# Interface substitutions in a minibinder against 1-acyl-sn-glycerol-3-phosphate acyltransferase

Target sequence: MKAIVQTIRGGIASALWLMGAPFITTWAAFTTQTRDSACALVGAHFRRFLRRCRIEVKIDGTPPPEGTGAIVCYNESSFADVAAFGMIMWDYVDRVAAADLYAFLPFGRRLARKAQIEMVPRGNRNGTDELIERIVGKVQGGERMAWGGEGHLVGIDGVGHFKRGACIVAIRAQVPIVPVTYYGGHKAMPFPTVRARPGTIHVRFGTPISTVGLTEDDARDLADKVQAIVSQTYEEMRHEAGDA

Starting binder sequence: MSLSLIGLGVRAFIKAFNLTLEEYKHLLIAAMLYLRAKISGSKKYKKAALRFLDFIRRKFAGNKSKYFDAVVDRVTKSLEDDDDDDDDDDDDN

Predicted structure:
């Protein structure tokens, strides 16, 4: 009985998000004058989704400061973690690497440019070199950029394998990489379902890791280190929440 | 948000983009399949989304909506531009 009600709640919240997305995209694309105001509308749309699911988001740790450049590298395991990211991350970074989630929407690319969302295809292709060099330039210039470590939703109660992409950009730009851990999303909304269990997603900014002196040959080891830190933090958060 | 307000918004969208109700319903299904594929990076979900996009392209081949054709082509291209992650080398993005 609870599972059915929770699935109906999550299904309704998801349908309302999808049906509302064209209006939010159009509104943000044409009525906002700054990146921050566009991102605020996108964030509010995700906040309404999470409220309908009865999922709260709590943040701790020290976010990266403005103007010095950083890569924020994070895990995600469910649709709820994606929504939590979309609700909160705009305040802590200047640019995000994302799958092209807005391709289906009118004026989605106009919104993406205004919000500074970079559509990075999965995998390493020759056609992405110009994009990566532009991104490196922005981060070298002082921008903070979010980049998912796993590259996709892993669908587990845990942390998946971290790919090298975020680390390569951080190394090329010679900026620190900041591990960020999302805990509780899979428990609240197990992938691939939209079942919405009331709960809290916890987000923790970790200690920056220097890339000074690293080369791209070090990217695998750096990604393993970030993964290990995020995994350890994930388990610490599990214990703090009383789930262990 | 009220059901009557949602209904008004859907009707306005359908009219603005010269869609039929059936085309709109199929685009919603396509959007759900597309999002599942893009977020997960799954080869299985990508193939399912591409098959459905090809199906609706054929089913509505005579449609009068330039938006319908444009969005189906755009999301198809977006899916085709991704490499699959299911058994990928861990050296990729």
């Amino acid at each position: 009985m609870k599972a059915i009600v929770q699935t109906i709640r999550g299904g309704i919240a998801s349908a309302l998000w999808l049906m509302g997305a064209p209006f939010i995209t159009t509104w943000a694309a044409f009525t906002t004058q700054t990146r921050d105001s566009a991102c605020a509308l996108v964030g509010a749309h995700f906040r309404r989704f999470l409220r309908r699911c009865r999922i709260e988001v709590k943040i701790d740790g020290t976010p990266p400061p403005e103007g010095t450049g950083a890569i924020v590298c994070y895990n995600e395991s469910s649709f709820a973690d994606v929504a939590a990211f979309g609700m909160i991350m705009w305040d802590y970074v200047d640019r995000v690497a994302a799958a092209d989630l807005y391709a289906f929407l009118p004026f989605g690319r106009r919104l993406a440019r205004k919000a500074q969302i970079e559509m990075v295809p999965r995998g390493n292709r020759n056609g992405t070199d110009e994009l990566i060099e532009r991104i490196v330039g922005k981060v070298q210039g002082g921008e903070r950029m979010a980049w998912g470590g796993e590259g996709h939703l892993v669908g587990i109660d845990g942390v998946g394998h971290f790919k090298r992409g975020a680390c390569i950009v951080a190394i090329r730009a010679q900026v620190p990489i900041v591990p960020v851990t999302y805990y509780g999303g899979h428990k609240a909304m197990p992938f691939p379902t939209v079942r919405a269990r009331p709960g809290t997603i916890h987000v923790r900014f970790g200690t920056p890791i220097s890339t000074v002196g690293l080369t791209e040959d070090d990217a695998r080891d750096l990604a393993d280190k970030v993964q290990a830190i995020v995994s350890q933090t994930y388990e610490e958060m599990r214990h703090e929440a009383g789930d262990a | 948000m009220s059901l009557s307000l949602i209904g008004l918004g859907v009707r306005a969208f359908i009219k603005a983009f010269n869609l039929t109700l059936e085309e709109y319903k199929h685009l919603l299904i396509a959007a759900m399949l597309y999002l599942r594929a893009k977020i997960s990076g799954s080869k299985k979900y990508k193939k399912a989304a591409l098959r459905f996009l090809d199906f609706i392209r054929r089913k509505f081949a005579g449609n009068k909506s330039k938006y319908f054709d444009a969005v189906v082509d755009r999301v198809t291209k977006s899916l085709e531009d991704d490499d699959d992650d299911d058994d990928d080398d861990d050296d990729d993005n």

The 93-residue binder meets the acyltransferase through its helices and an acidic tail. Helix 1 lies against target M19, P22 and P106, while helices 2 and 4 flank the target loop bearing L101, A103 and F104. The tail runs past target R122, R164 and R220. Below, residues belong to the binder unless marked as the target's.

All structures and outcomes are computed rather than measured, with each effect inferred from how a structure prediction model rates the interface. Each trial modifies the current lead, the best design so far.

## The acidic tail and the flanking helices

Trial 1 makes D82N, at an aspartate that rests against target R122 and hydrogen-bonds to its backbone. Predicted binding is reduced, and the starting design stays. N82 only grazes the arginine, and neighboring D83 loses its backbone bond there. The negative charge probably helps hold the tail against this basic residue.

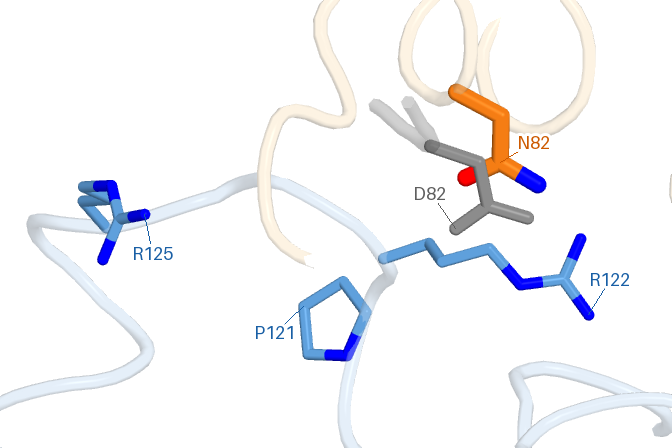
D82N beside target P121, R122 and R125, with the old side chain gray, the new one orange and target residues blue. Only one of the repeated predictions is pictured each time, with dashes for its possible hydrogen bonds; a bond that most other predictions lack is treated as absent in the text.

Trial 2 combines D85N and D92F. D85 has no stable contact, and D92 only brushes target N124, R164 and G165. The pair ranks better and becomes the current lead. N85 remains free, whereas F92 nestles among target R125, I132, W147, G165 and I168 and forms a backbone hydrogen bond with that glycine. Burial of the ring in a largely nonpolar pocket is the likely gain, although neither substitution is tested alone.

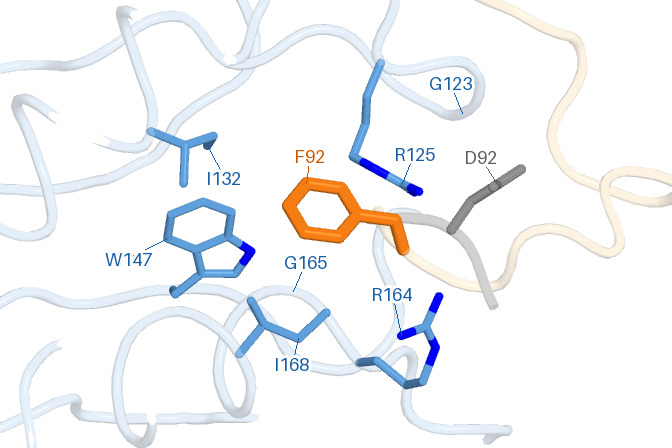
D92F among target R125, I132, W147, G165 and I168.

Trial 3 pairs F17I with D90K. F17 in helix 1 contacts target P106, and the D90 backbone bonds to target R164. The variant underperforms in silico and is dropped. I17 has no lasting contact, and K90 merely skims target K163. Either the lost ring against proline or a positive charge near basic residues could be responsible.

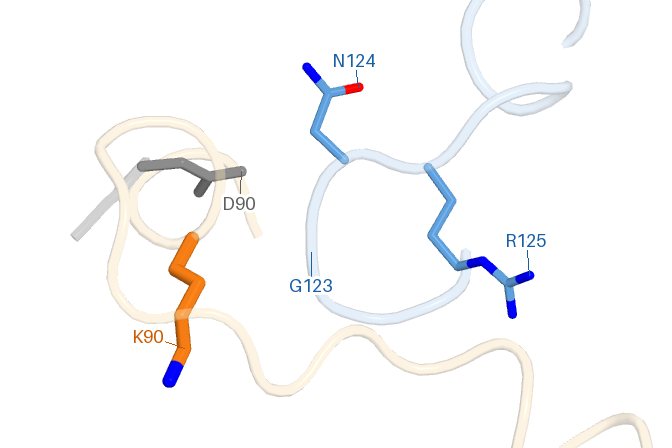
D90K with target G123, N124 and R125.

Trial 4 introduces A70M at a helix 4 position with no persistent target contact. Predicted binding is essentially unchanged, so alanine is retained. The longer methionine also finds no partner, which probably explains the result.

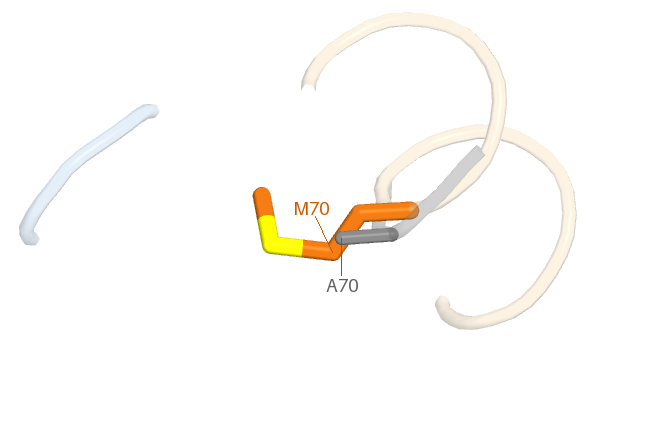
A70M, with no target residue near enough to draw.

Trial 5 makes S40H, N85L, D90T and N93W. S40 touches target F191, N85 is free, the D90 backbone bonds to target R164, and N93 hydrogen-bonds to target V120, P121, G123 and W147. The set is predicted to be strongly deleterious and is discarded. H40 keeps its partner, L85 meets target R122, and the T90 backbone bonds to target K163. W93 now contacts target I132 and W147, both of which F92 loses. The adjacent rings may compete for one pocket, though the other substitutions could contribute.

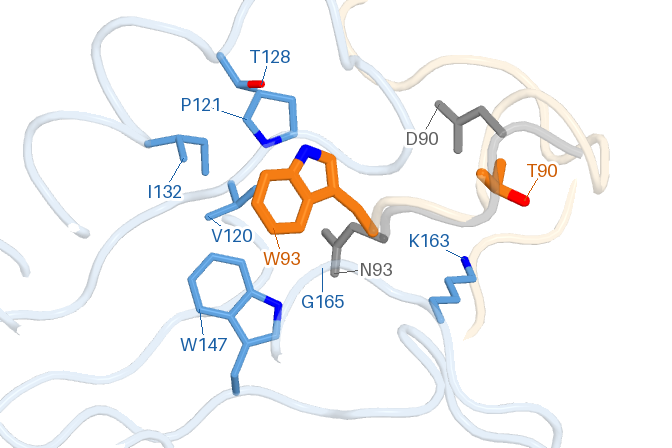
N93W and D90T with target V120, I132, W147, K163 and G165.

## Contacts with the target's loops

Trial 6 tests K38S in helix 2. The lysine lies along target A99, D100 and L101, and its backbone bonds to target R122. The substitution is predicted to be neutral and is not adopted. Serine keeps only the backbone bond, suggesting that the lysine's packing adds little.

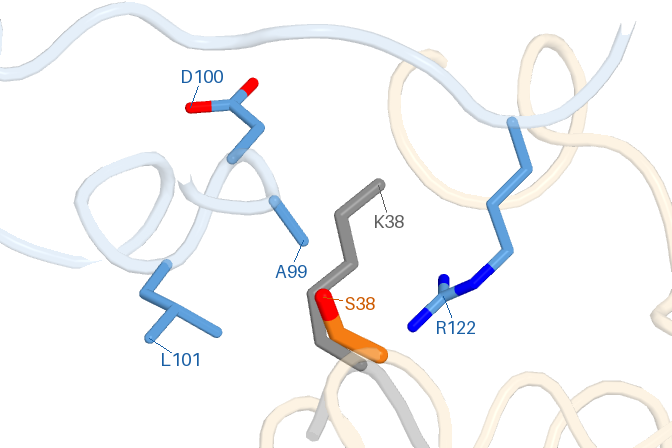
K38S near target A99, D100, L101 and R122.

Trial 7 combines L3M, D83E, D90R and D91A. L3 has no regular partner, D83 and D90 make backbone bonds to target R122 and R164 respectively, and D91 engages target H161, R164 and R220. The variant ranks about the same, and the current lead stands. M3 stays free and the new tail residues make only glancing contacts, but D89 gains a salt bridge to target R164. An aspartate-rich tail may let one acid stand in for another.

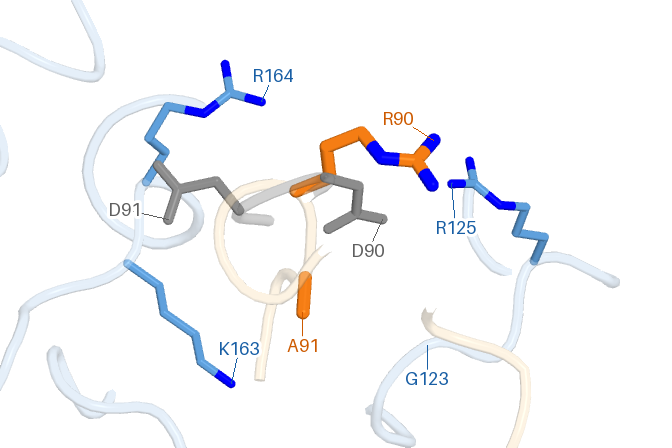
D91A and D90R with target G123, R125, K163 and R164, the old binder overlaid on the new pose.

Trial 8 makes F13L, replacing a helix 1 ring that touches target P22 and P106. Predicted binding is about unchanged, and phenylalanine stays. Leucine keeps only marginal contact with target P22, so the ring appears dispensable here.

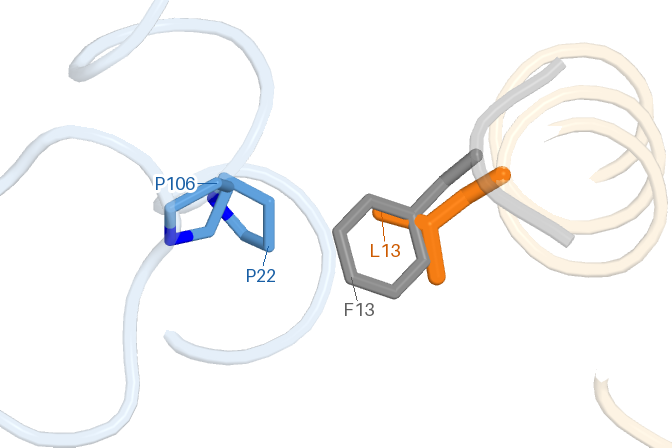
F13L beside target P22 and P106.

Trial 9 introduces I39L near the end of helix 2, where isoleucine sits against target F79, V82, L101 and L153. The variant is superior by the score and becomes the current lead. Leucine keeps these partners and makes a backbone hydrogen bond with target L153. Elsewhere, R36 gains contact with target F191, and N85 bonds to target H152. Leucine's shape may seat the helix better, but the backbone bond is an incomplete explanation, since the starting design also has it.

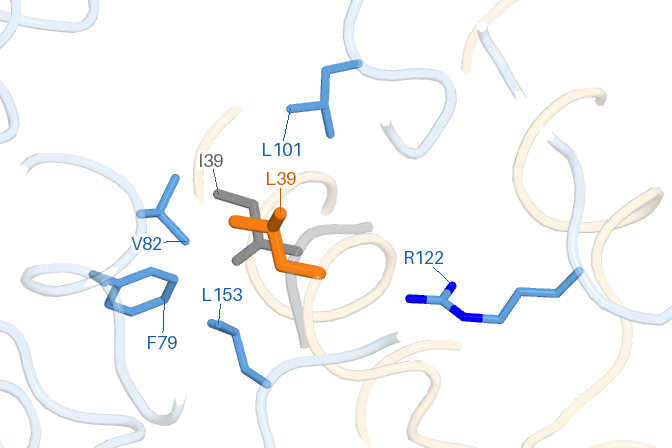
I39L among target F79, V82, L101, R122 and L153.

Trial 10 tests D90P, at an aspartate with no stable contact in the current lead. The variant performs comparably in silico and is not kept. Proline brushes target K163, N85 loses target H152, and D89 forms a salt bridge with target R164. These shifts may offset each other.

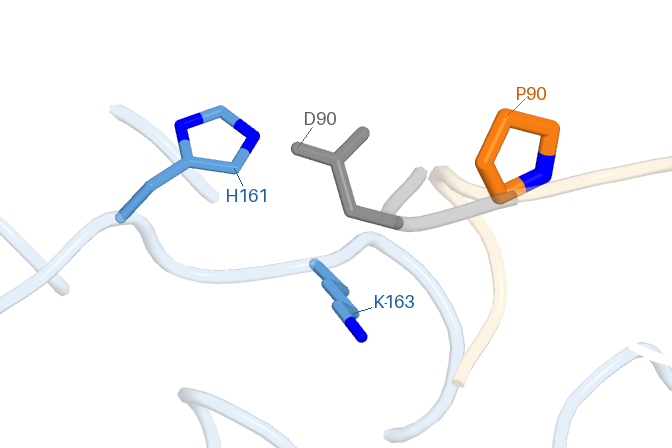
D90P near target H161 and K163.

## The hydrophobic face of the helices

Trial 11 makes G9I, M32F, V75M and D81E. G9 and D81 lack consistent contacts, M32 grazes target L18, and V75 rests on target A103 and F104. Predicted binding is improved, and all four pass into the current lead. I9 reaches target F23, F32 meets target F79 and V194, M75 keeps the valine's partners, and E81 lightly touches target N124. Broader nonpolar packing is a plausible cause, but no single substitution can be credited.

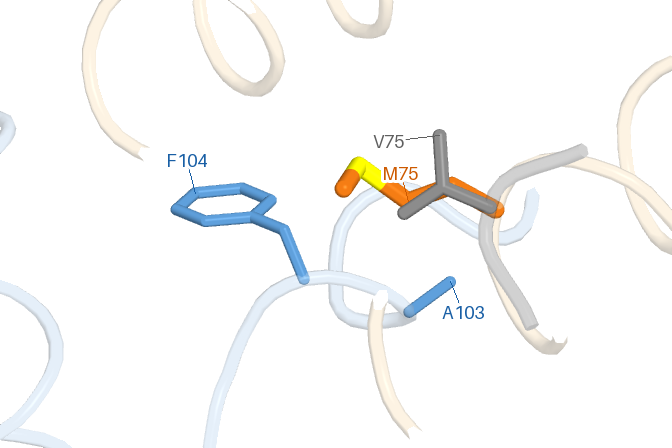
V75M beside target A103 and F104.

Trial 12 combines M1Y, L28F, L35V and V71A. M1 skims target R52, L28 contacts target L18 and M19, L35 contacts target L101 and F104, and V71 also meets that phenylalanine. The set ranks worse and is rejected. Y1 is free and F28 adds target A15, but V35 loses target L101 and A71 scarcely reaches the loop. F32 and R36 also part from target F79. Smaller side chains around target F104 may loosen the fit, though the bulkier F28 could also shift helix 2.

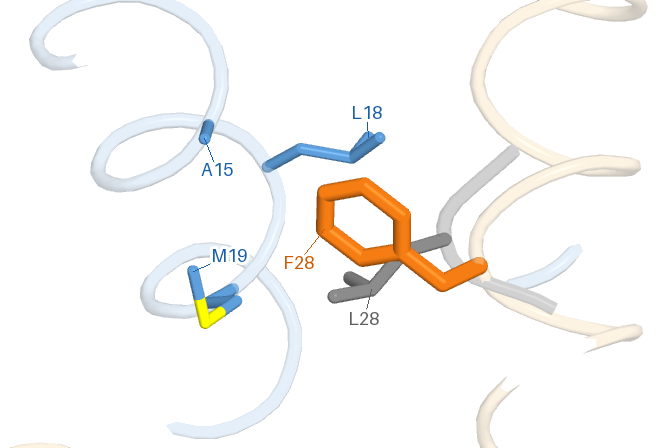
L28F with target A15, L18 and M19.

Trial 13 pairs V10I with R36N. V10 touches target M19, and R36 lies against target F79 and F191. The pair is inferior by the score, leaving the current lead in place. I10 preserves its contact, whereas N36 loses target F79 and hardly reaches target F191. F32 also loses target F79, and L39 loses target V82. Asparagine may be too short to replace arginine's long chain against the aromatic rings.

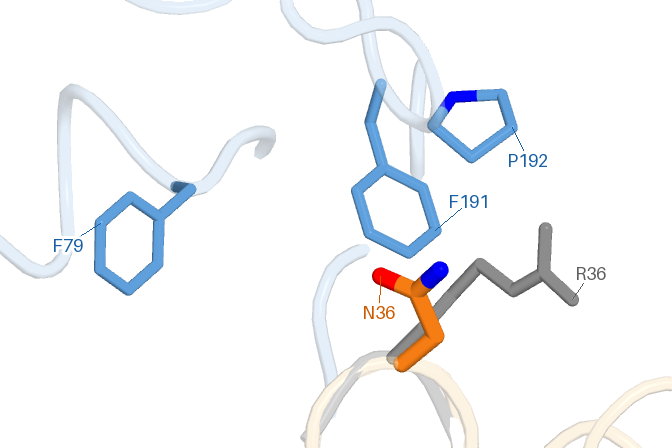
R36N near target F79, F191 and P192.

Trial 14 makes L39T and N85Y. L39 contacts target F79, V82, L101 and L153, while N85 hydrogen-bonds to target H152. The combination is predicted to be neutral and is not carried forward. T39 loses target F79 and V82 but keeps the backbone bond to target L153, and Y85 lies against target H152 and K163. Tyrosine may compensate for the smaller threonine, so position 39 is not necessarily tolerant on its own.

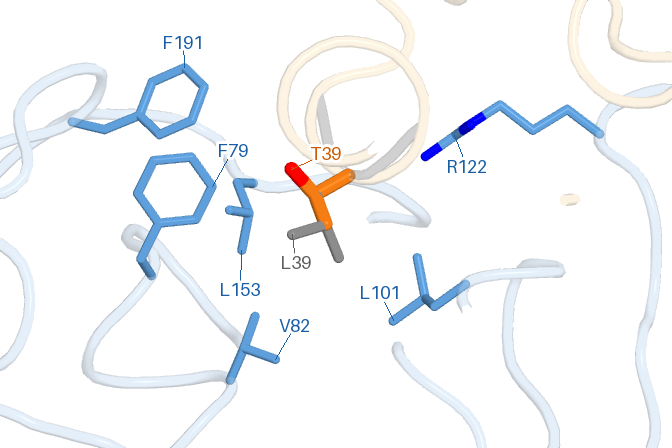
L39T among target F79, V82, L101 and L153.

Trial 15 combines Y24F and R36N. Y24 makes faint contact with target M19, and R36 spans target F79 and F191. The variant ranks far worse and is discarded. F24 settles against target M19 and N36 retains target F191, but N36 and F32 lose target F79, L39 loses target V82, and F13 loses target P106. The losses shared with trial 13 implicate R36N without isolating it. The contacts do not clearly explain the larger penalty here.

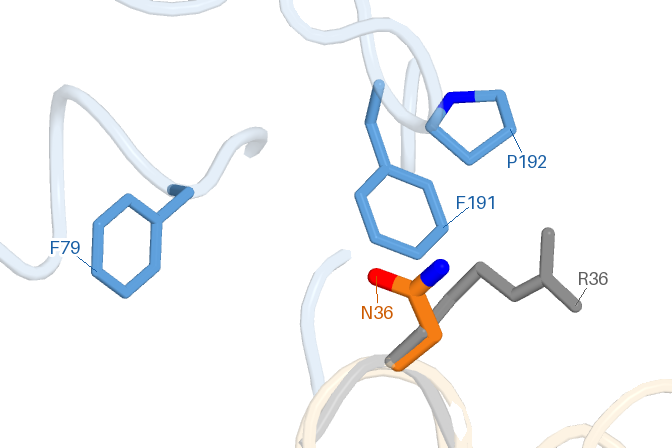
R36N with target F79, F191 and P192.

## The interface as a whole

The best design is that of trial 11, which ranks far better than the start and has a confidently predicted interface. It carries G9I, M32F, I39L, V75M, D81E, D85N and D92F.

Final binder sequence: MSLSLIGLIVRAFIKAFNLTLEEYKHLLIAAFLYLRAKLSGSKKYKKAALRFLDFIRRKFAGNKSKYFDAVVDRMTKSLEEDDDNDDDDDDFN

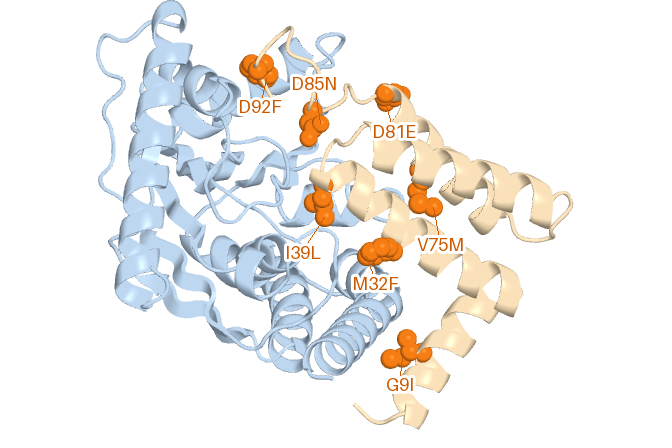
The final complex, with the target pale blue, the binder pale orange and side chains that differ from the start as orange spheres.

The predictions favor a broad nonpolar helical face. This includes leucine at 39, an aromatic ring at 32 and a long side chain such as arginine at 36 around target F79, with I9 extending the face to target F23. Y34, L35, V71 and M75 enclose target F104. In the tail, the predictions favor phenylalanine at 92 against target I132, W147 and I168, a small polar neighbor at 93, and an acid at 82 beside target R122. Positions 13, 38, 70 and 90 each tolerate the single substitution tried.

The predictions disfavor neutralizing D82. On the less direct evidence of combined substitutions, they also disfavor shortening R36, shrinking L35 and V71, removing the F17 ring, and placing a second large aromatic residue next to F92.